# Reading an antibody interface, round by round

The target is the pentacotripeptide-repeat region of a PRORP domain-containing protein from malvids.

Target sequence: MNVLLQAAPAYSNGVKPDVVTYTILMKALIRVDKFHKVPAVYEEMILSGCTPDRKARAMLRSALRYIKQAVKS

Starting antibody Fv, with heavy chain (HC) and light chain (LC) each numbered sequentially: VH: QVQLQQPGAELVKPGASVKLSCKASGYTLTSLLIHWVKQRPGHGLEWIGEIFPSFGSTNYNEKIQKKATLTADKSSSTAFMQLSSLTSEDSAVYYCARLTTITANHVWGAGTTVTVSS VL: DILLTQSPAILSVSPGERVSFSCRASQSVGSDLHWYQQRTNGSPRLLIKYASQSVSGIPSRFSGSGSGTDFTLSINSVESEDIANYYCQQDSSLPFTFGSGTKLEIK

The two are predicted to dock like this:
Amino acid sequence: MNVLLQAAPAYSNGVKPDVVTYTILMKALIRVDKFHKVPAVYEEMILSGCTPDRKARAMLRSALRYIKQAVKS
Amino acid sequence: QVQLQQPGAELVKPGASVKLSCKASGYTLTSLLIHWVKQRPGHGLEWIGEIFPSFGSTNYNEKIQKKATLTADKSSSTAFMQLSSLTSEDSAVYYCARLTTITANHVWGAGTTVTVSS
Amino acid sequence: DILLTQSPAILSVSPGERVSFSCRASQSVGSDLHWYQQRTNGSPRLLIKYASQSVSGIPSRFSGSGSGTDFTLSINSVESEDIANYYCQQDSSLPFTFGSGTKLEIK
């Protein structure tokens, strides 16, 4: 959790997150090898009323690939 | 405002298969990351896997014999879990859920009680 | 897989007493540890997320602490409605795992 709080100050201050907040969170999770959490952040972005942009979709696709590869090992 | 609706009970015979449904309402299923959790009487909770319908991706608990197949039908807003080759060890309550996220409302279905009886 | 060990299996306390639930992880989960309540015939209900964060709609008597491998859920003044099973759950790594649970009984 503290990587999420450090990466997205608006989130930790209780301000409603926007697309930028969620993409920062997704990037932070990828940076620390928490790929399995990226789908949950993406889902939350949509449920909060934000529309994922091209970068967010690419990050999700990359995370799903890494998760699938890690499971095979 | 997402709600997950599950049938209450399924009675099935050993060796058979069953397909459990989880209907999402109040939101589009394709936007949901749906988890499935098994609870045997007296045995606590066990994560089975997850499905993200918009990307067609699934992940399963590999420590458990792959018993489940997760699918989704976008037109009916329903996620499915098929359990195959049923034994008494599969008698349990099966939940579909959105699990803990950063800020989001968690949502659990009421669960489907599967009874495997000869 | 990360094993979550909850102890004791049963806690029996009087109304108004403070009670604490223990959850220990077989390896560090950071703060990725969540607490659930499950009443008889009910679905799990999230009480505390990310070790210590409050959840909207949950009474303030519930609190959580810990990080890494050692976590505690506390009820500062137990009420009769708190009779339930309590589970910890980690989402630090796949597969997600749950603790074996602690049953709270009220004398």

None of these antibodies has been made or tested, and every structure and binding effect is a prediction.

## Round 1: CDR-H1 and CDR-H3

In CDR-H1, HC Ser31 and Leu32 touch target Ile46 and Leu47, respectively. In CDR-H3, HC Ile102 touches target Leu4, and both it and HC Thr103 engage target Tyr11 and Glu44. What is the net effect of HC S31P + L32Y + I102V + T103I?

Result: Essentially none on predicted binding, so the starting design remains the baseline. HC Tyr32 keeps target Leu47, HC Val102 meets target Val41, and HC Ile103 meets target Tyr11 and Tyr22. New packing may offset the hydrogen bonds these CDR-H3 positions lose.

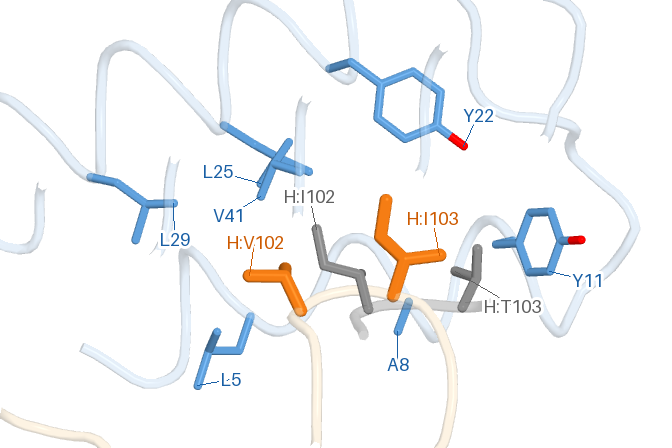
HC I102V + T103I near target Tyr11, Tyr22 and Val41, with old side chains gray, new ones orange and target residues blue. Only one of the repeated predictions is pictured each time, with dashes for its possible hydrogen bonds; some don't hold up in repeat predictions, and the text doesn't count them.

## Round 2: CDR-H3

HC Thr100 has no lasting contact with the target. Can we order HC T100N without worrying about losing binding?

Result: Yes, predicted binding improves, and this becomes the baseline. HC Asn100 rests against target Ala40 and hydrogen-bonds to its backbone and to target Glu43. The amide probably reaches partners that the shorter threonine cannot.

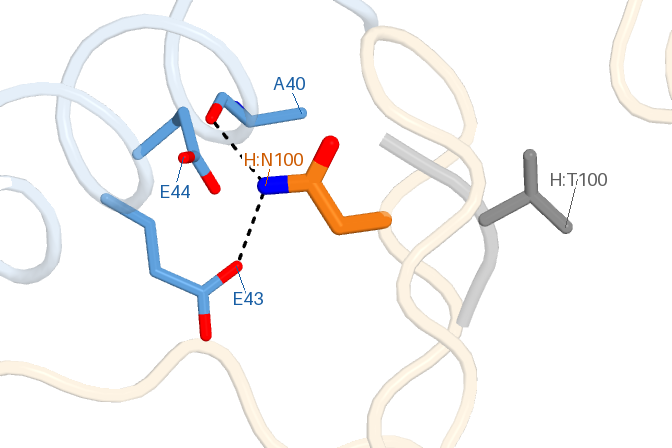
HC T100N beside target Ala40, Glu43 and Glu44.

## Round 3: Across both chains

HC Tyr27 (CDR-H1) touches target Leu47, HC Ser57 (CDR-H2) touches target Leu64, and HC Thr103 hydrogen-bonds to target Glu44. LC Ser92 (CDR-L3) hydrogen-bonds to target Lys34 and His36. True or false: HC Y27G + S57N + T103H with LC S92Y would outperform the baseline?

Result: False, it is predicted to underperform and is set aside. HC Asn57, HC His103 and LC Tyr92 keep their partners, although the last loses its side-chain hydrogen bond. HC Gly27 gives up target Leu47, plausibly part of the cost.

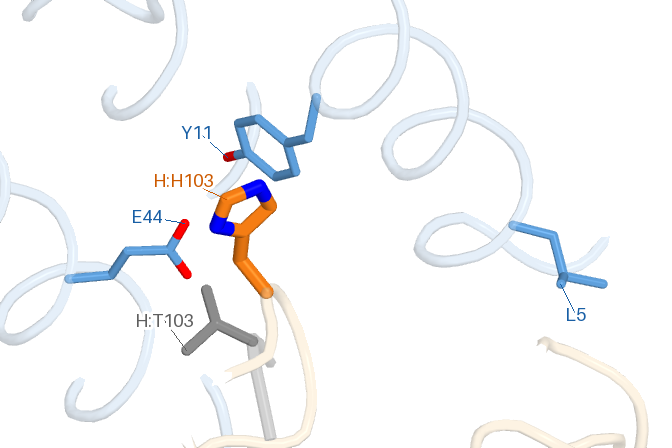
HC T103H with target Leu5, Tyr11 and Glu44.

## Round 4: CDR-H2 and CDR-H3

HC Phe55, in CDR-H2, lies against target Tyr42, Leu60, Arg61 and Leu64, while HC Ser101's predecessor, Thr101, only grazes target Lys37. What is the net effect of HC F55E + T101S?

Result: A predicted gain, and both substitutions join the baseline. HC Glu55 keeps both leucine contacts and forms a salt bridge with target Arg61. The backbone of HC Ser101 hydrogen-bonds to target Lys37. Either new interaction could be responsible.

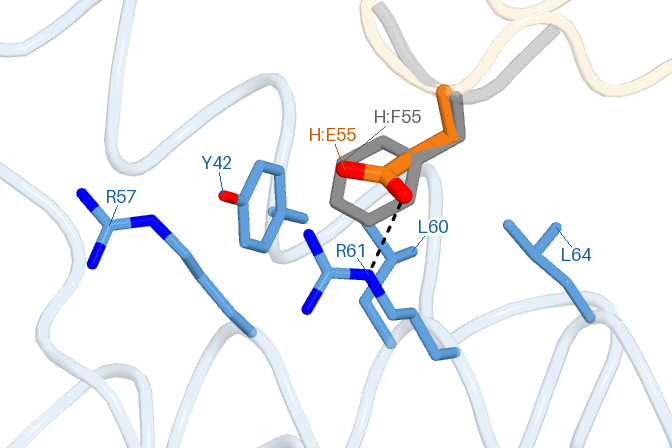
HC F55E among target Tyr42, Arg57, Leu60, Arg61 and Leu64.

## Round 5: Across both chains

HC Leu32 touches target Leu47, the HC Thr58 backbone (CDR-H2) bonds to target Lys68, and HC Asn100 bonds to target Ala40, Glu43 and Glu44. LC Asp32 (CDR-L1) pairs with target Lys37. Is HC L32I + T58I + N100T with LC D32N a safe order?

Result: No, predicted binding drops sharply, and the baseline stands. HC Ile58 keeps the backbone bond, but HC Ile32 loses target Leu47 and LC Asn32 turns a salt bridge into a hydrogen bond. HC Thr100 undoes round 2, making it a likely contributor.

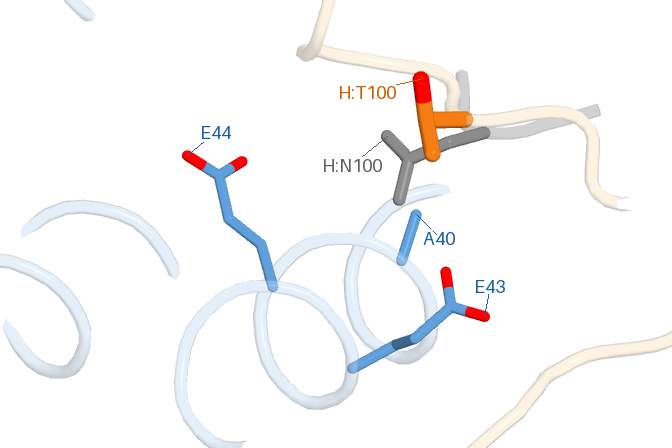
HC N100T beside target Ala40, Glu43 and Glu44.

## Round 6: CDR-H1

HC Tyr27 touches target Leu47, while HC Thr28 and Thr30 have no regular partners. HC Leu33 touches target Pro39 and bonds to target Glu43 through its backbone. True or false: HC Y27H + T28P + T30S + L33I would beat the baseline?

Result: True, according to the prediction, and all four are carried forward. HC His27 retains target Leu47, and HC Ile33 adds packing against target Glu43. HC Pro28 and Ser30 stay out of contact, though proline may stiffen the loop. No substitution can take the credit alone.

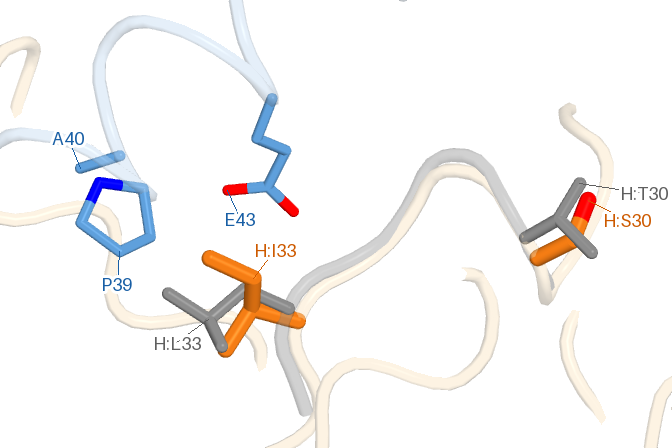
HC L33I + T30S with target Pro39, Ala40 and Glu43.

## Round 7: CDR-H1

HC Leu32 and Ile33 offer nonpolar surfaces to a target helix, at Leu47, Pro39 and Glu43. What is the net effect of HC L32N + I33N?

Result: A predicted loss, so neither is kept. HC Asn33 adds hydrogen bonds to target Pro39 and Glu43, but HC Asn32 leaves target Leu47, and HC Phe52 loses target Tyr42 and Leu60. The new bonds apparently cannot repay the lost packing.

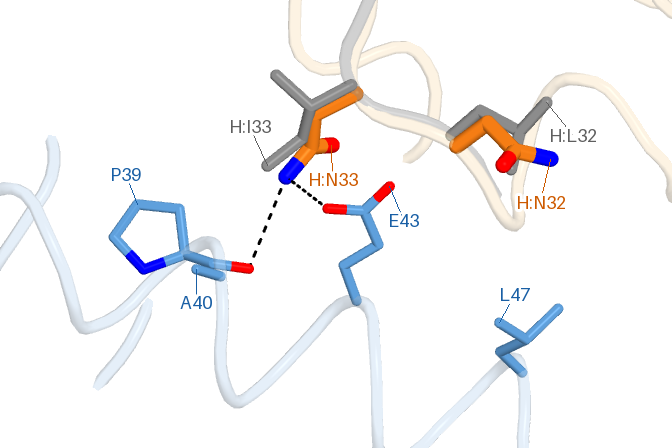
HC L32N + I33N with target Pro39, Ala40, Glu43 and Leu47.

## Round 8: CDR-L3

LC Asp91 forms a salt bridge with target Lys37 and backbone hydrogen bonds to target His36 and Lys37. Can we order LC D91S and expect to keep binding?

Result: No, predicted binding falls, and the aspartate stays. LC Ser91 holds only target His36, and neighboring LC Ser92 loses its bonds to target Lys34. This lone substitution suggests that the negative charge both engages target Lys37 and helps position the loop.

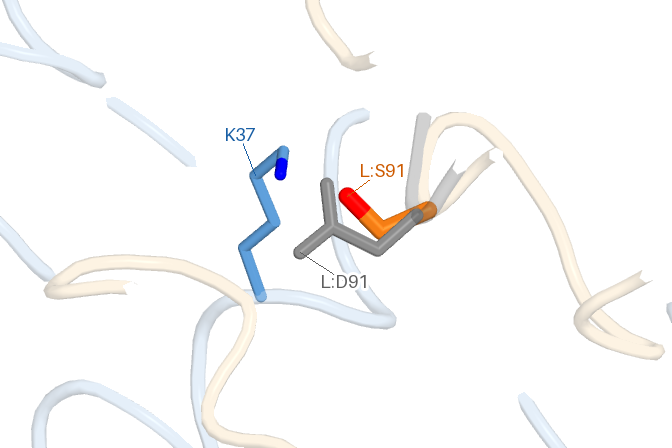
LC D91S beside target Lys37.

## Round 9: CDR-H3 and CDR-L3

HC Ile102 nestles among target Leu4, Leu29, Lys37, Ala40 and Val41, and LC Ser92 bonds to target Lys34 and His36. True or false: HC I102V with LC S92D would outperform the baseline?

Result: False, the prediction is a near tie, and the baseline is unchanged. The shorter HC Val102 loses both leucines, while LC Asp92 gains a salt bridge with target Lys34. The effects may cancel, or both may be small.

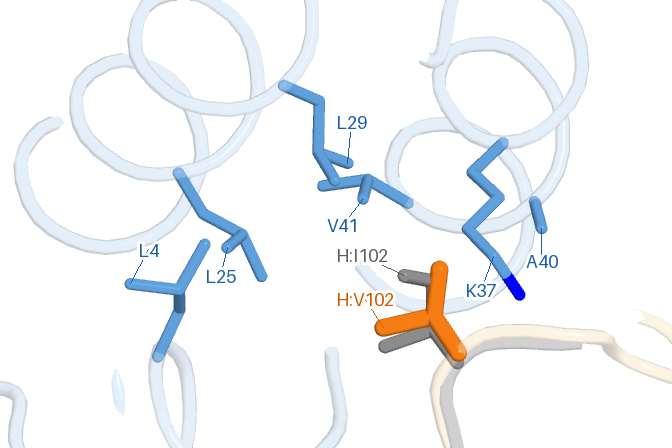
HC I102V among target Leu4, Leu25, Leu29, Lys37, Ala40 and Val41.

## Round 10: CDR-H1 and CDR-L3

HC Leu32 and Ile33 cover target Leu47, Pro39 and Glu43. LC Asp91 pairs with target Lys37, and LC Ser93 brushes target His36. What is the net effect of HC L32I + I33G with LC D91Y + S93Y?

Result: A large predicted loss, and the variant is dropped. HC Ile32 shifts to target Glu43, HC Gly33 loses target Pro39, and LC Tyr93 makes only glancing contact. LC Tyr91 forfeits the salt bridge, which round 8 suggests is costly.

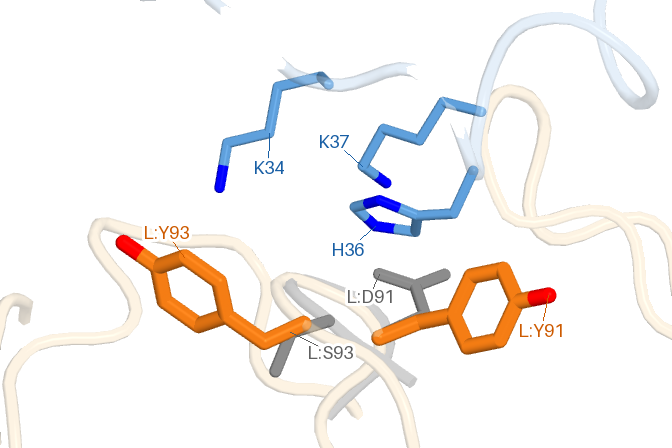
LC D91Y + S93Y with target Lys34, His36 and Lys37.

## Round 11: CDR-H1 and CDR-H2

HC Leu32 touches target Leu47, and HC Ser57 touches target Leu64. Can we order HC L32E + S57R with confidence?

Result: No, predicted binding is much weaker, so the baseline holds. HC Arg57 still touches target Leu64, but HC Glu32 hardly reaches target Leu47, and HC Asn100 and Thr103 lose hydrogen bonds to target Glu44. Placing a carboxylate near target Glu43 may be unfavorable.

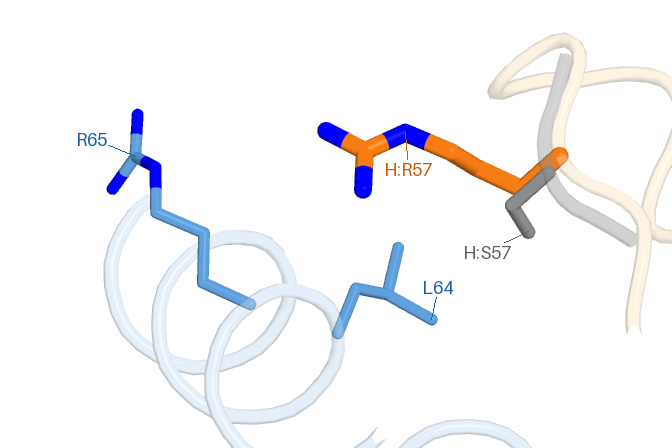
HC S57R beside target Leu64 and Arg65.

## Round 12: Across both chains

HC Ile33 touches target Pro39 and Glu43. In CDR-H3, HC Arg98 forms salt bridges with target Glu43 and Glu44, which HC Asn100 also engages. LC Tyr50 (CDR-L2) touches target Met1. True or false: HC I33M + R98G + N100Y with LC Y50V would beat the baseline?

Result: False, it is predicted to fall far short and is discarded. HC Met33 keeps target Pro39 and LC Val50 keeps target Met1, but HC Gly98 and Tyr100 both disengage. Stripping the two glutamates of these partners is the likeliest cause.

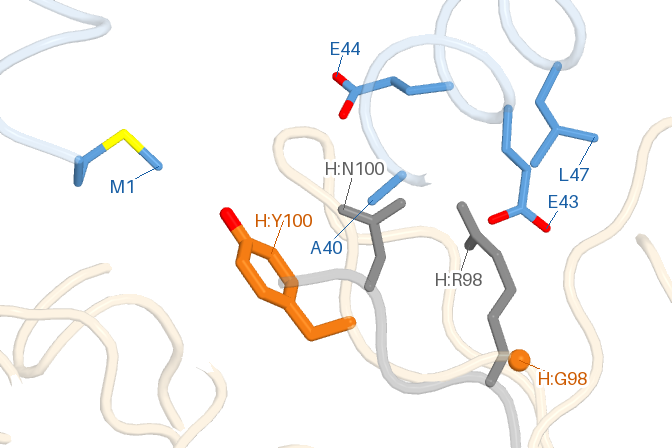
HC R98G + N100Y with target Met1, Ala40, Glu43, Glu44 and Leu47.

## Round 13: Across both chains

HC Asn59 (CDR-H2) grazes target Ile67 and Lys68, HC Arg98 pairs with target Glu43 and Glu44, and LC Tyr50 and Gln53 (CDR-L2) touch target Met1. What is the net effect of HC N59W + R98T with LC Y50T + Q53N?

Result: A predicted loss, leaving the baseline in place. HC Trp59 gains packing against target Leu64 and Ile67, but HC Thr98 makes no salt bridges and the LC pair largely releases target Met1. Those losses probably outweigh the tryptophan's contribution.

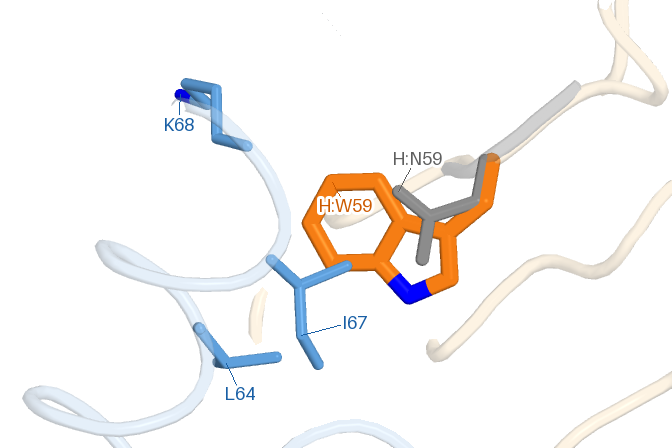
HC N59W with target Leu64, Ile67 and Lys68.

## Round 14: Across both chains

HC Ser57 touches target Leu64, and HC Thr103 bonds to target Glu44. In CDR-L3, LC Ser92 bonds to target Lys34 and His36, and LC Phe96 skims target His36. Is HC S57D + T103L with LC S92D + F96T safe to order?

Result: No, binding is expected to drop, and none is kept. HC Asp57 keeps target Leu64 and LC Asp92 again pairs with target Lys34. However, HC Leu103 trades target Glu44 for Tyr11, LC Thr96 loses contact, and HC Phe52 and Glu55 leave target Leu60. The cost may be shared among these changes.

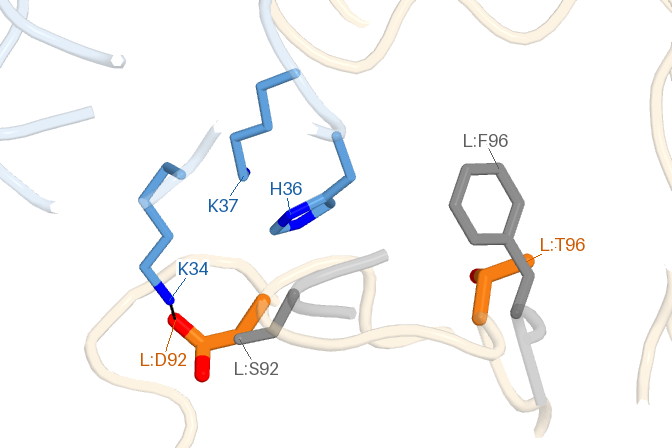
LC S92D + F96T with target Lys34, His36 and Lys37.

## Round 15: CDR-H1 and CDR-H3

HC Leu32 touches target Leu47, and HC Thr103 bonds to target Glu44. True or false: HC L32K + T103R would outperform the baseline?

Result: False, predicted binding is far weaker, and the pair is rejected. HC Arg103 forms a salt bridge with target Glu44, but HC Arg98 loses its own bridge to that residue. HC Lys32 also abandons target Leu47. The new charge seems to displace an existing interaction rather than add one.

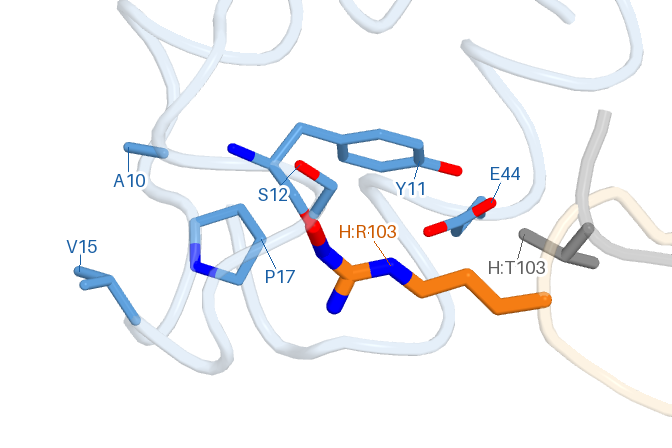
HC T103R with target Ala10, Tyr11, Ser12, Val15, Pro17 and Glu44.

## What the target wants

The best design is the round 6 baseline, HC Y27H + T28P + T30S + L33I + F55E + T100N + T101S with the LC unchanged. It is predicted to bind far better than the start, with a confidently modelled interface.

Its sequence: VH: QVQLQQPGAELVKPGASVKLSCKASGHPLSSLIIHWVKQRPGHGLEWIGEIFPSEGSTNYNEKIQKKATLTADKSSSTAFMQLSSLTSEDSAVYYCARLNSITANHVWGAGTTVTVSS VL: DILLTQSPAILSVSPGERVSFSCRASQSVGSDLHWYQQRTNGSPRLLIKYASQSVSGIPSRFSGSGSGTDFTLSINSVESEDIANYYCQQDSSLPFTFGSGTKLEIK

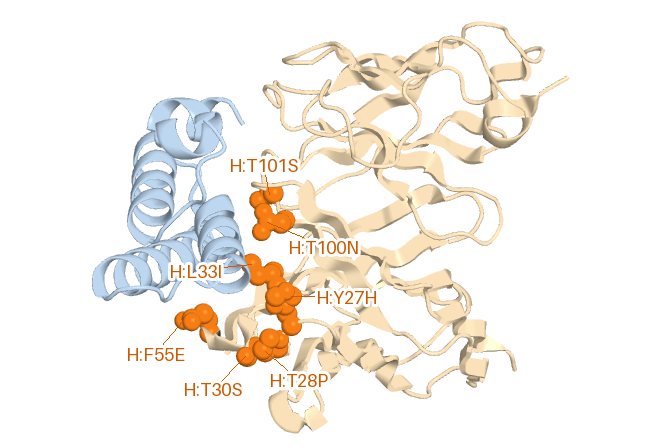
The whole final complex, with the target pale blue, the binder pale orange and substituted side chains as orange spheres.

The predictions favor a polar network around target Glu43 and Glu44: a positive charge at HC Arg98, an amide at HC Asn100 and a hydroxyl at HC Thr103. Target Lys37 calls for negative charge, from LC Asp91 and probably LC Asp32. The single substitutions at HC position 100 and LC position 91 give the clearest evidence.

Around these, the predictions favor packing: HC His27 and Leu32 against target Leu47, HC Ile33 against target Pro39, HC Phe52 against target Tyr42 and Leu60, and an aliphatic side chain at HC position 102 beside target Val41. HC Glu55 lies against target Leu60 and Leu64. Its salt bridge with target Arg61 is absent from the final model, so it is less certain.

The predictions argue against removing HC Arg98 or LC Asp91, and against adding polar contacts at the expense of existing ones. They also discourage isoleucine, asparagine or a charge at HC position 32. Although that position never changes alone, every variant that loses its contact with target Leu47 is predicted to bind worse, while the tyrosine variant keeps the contact and ties.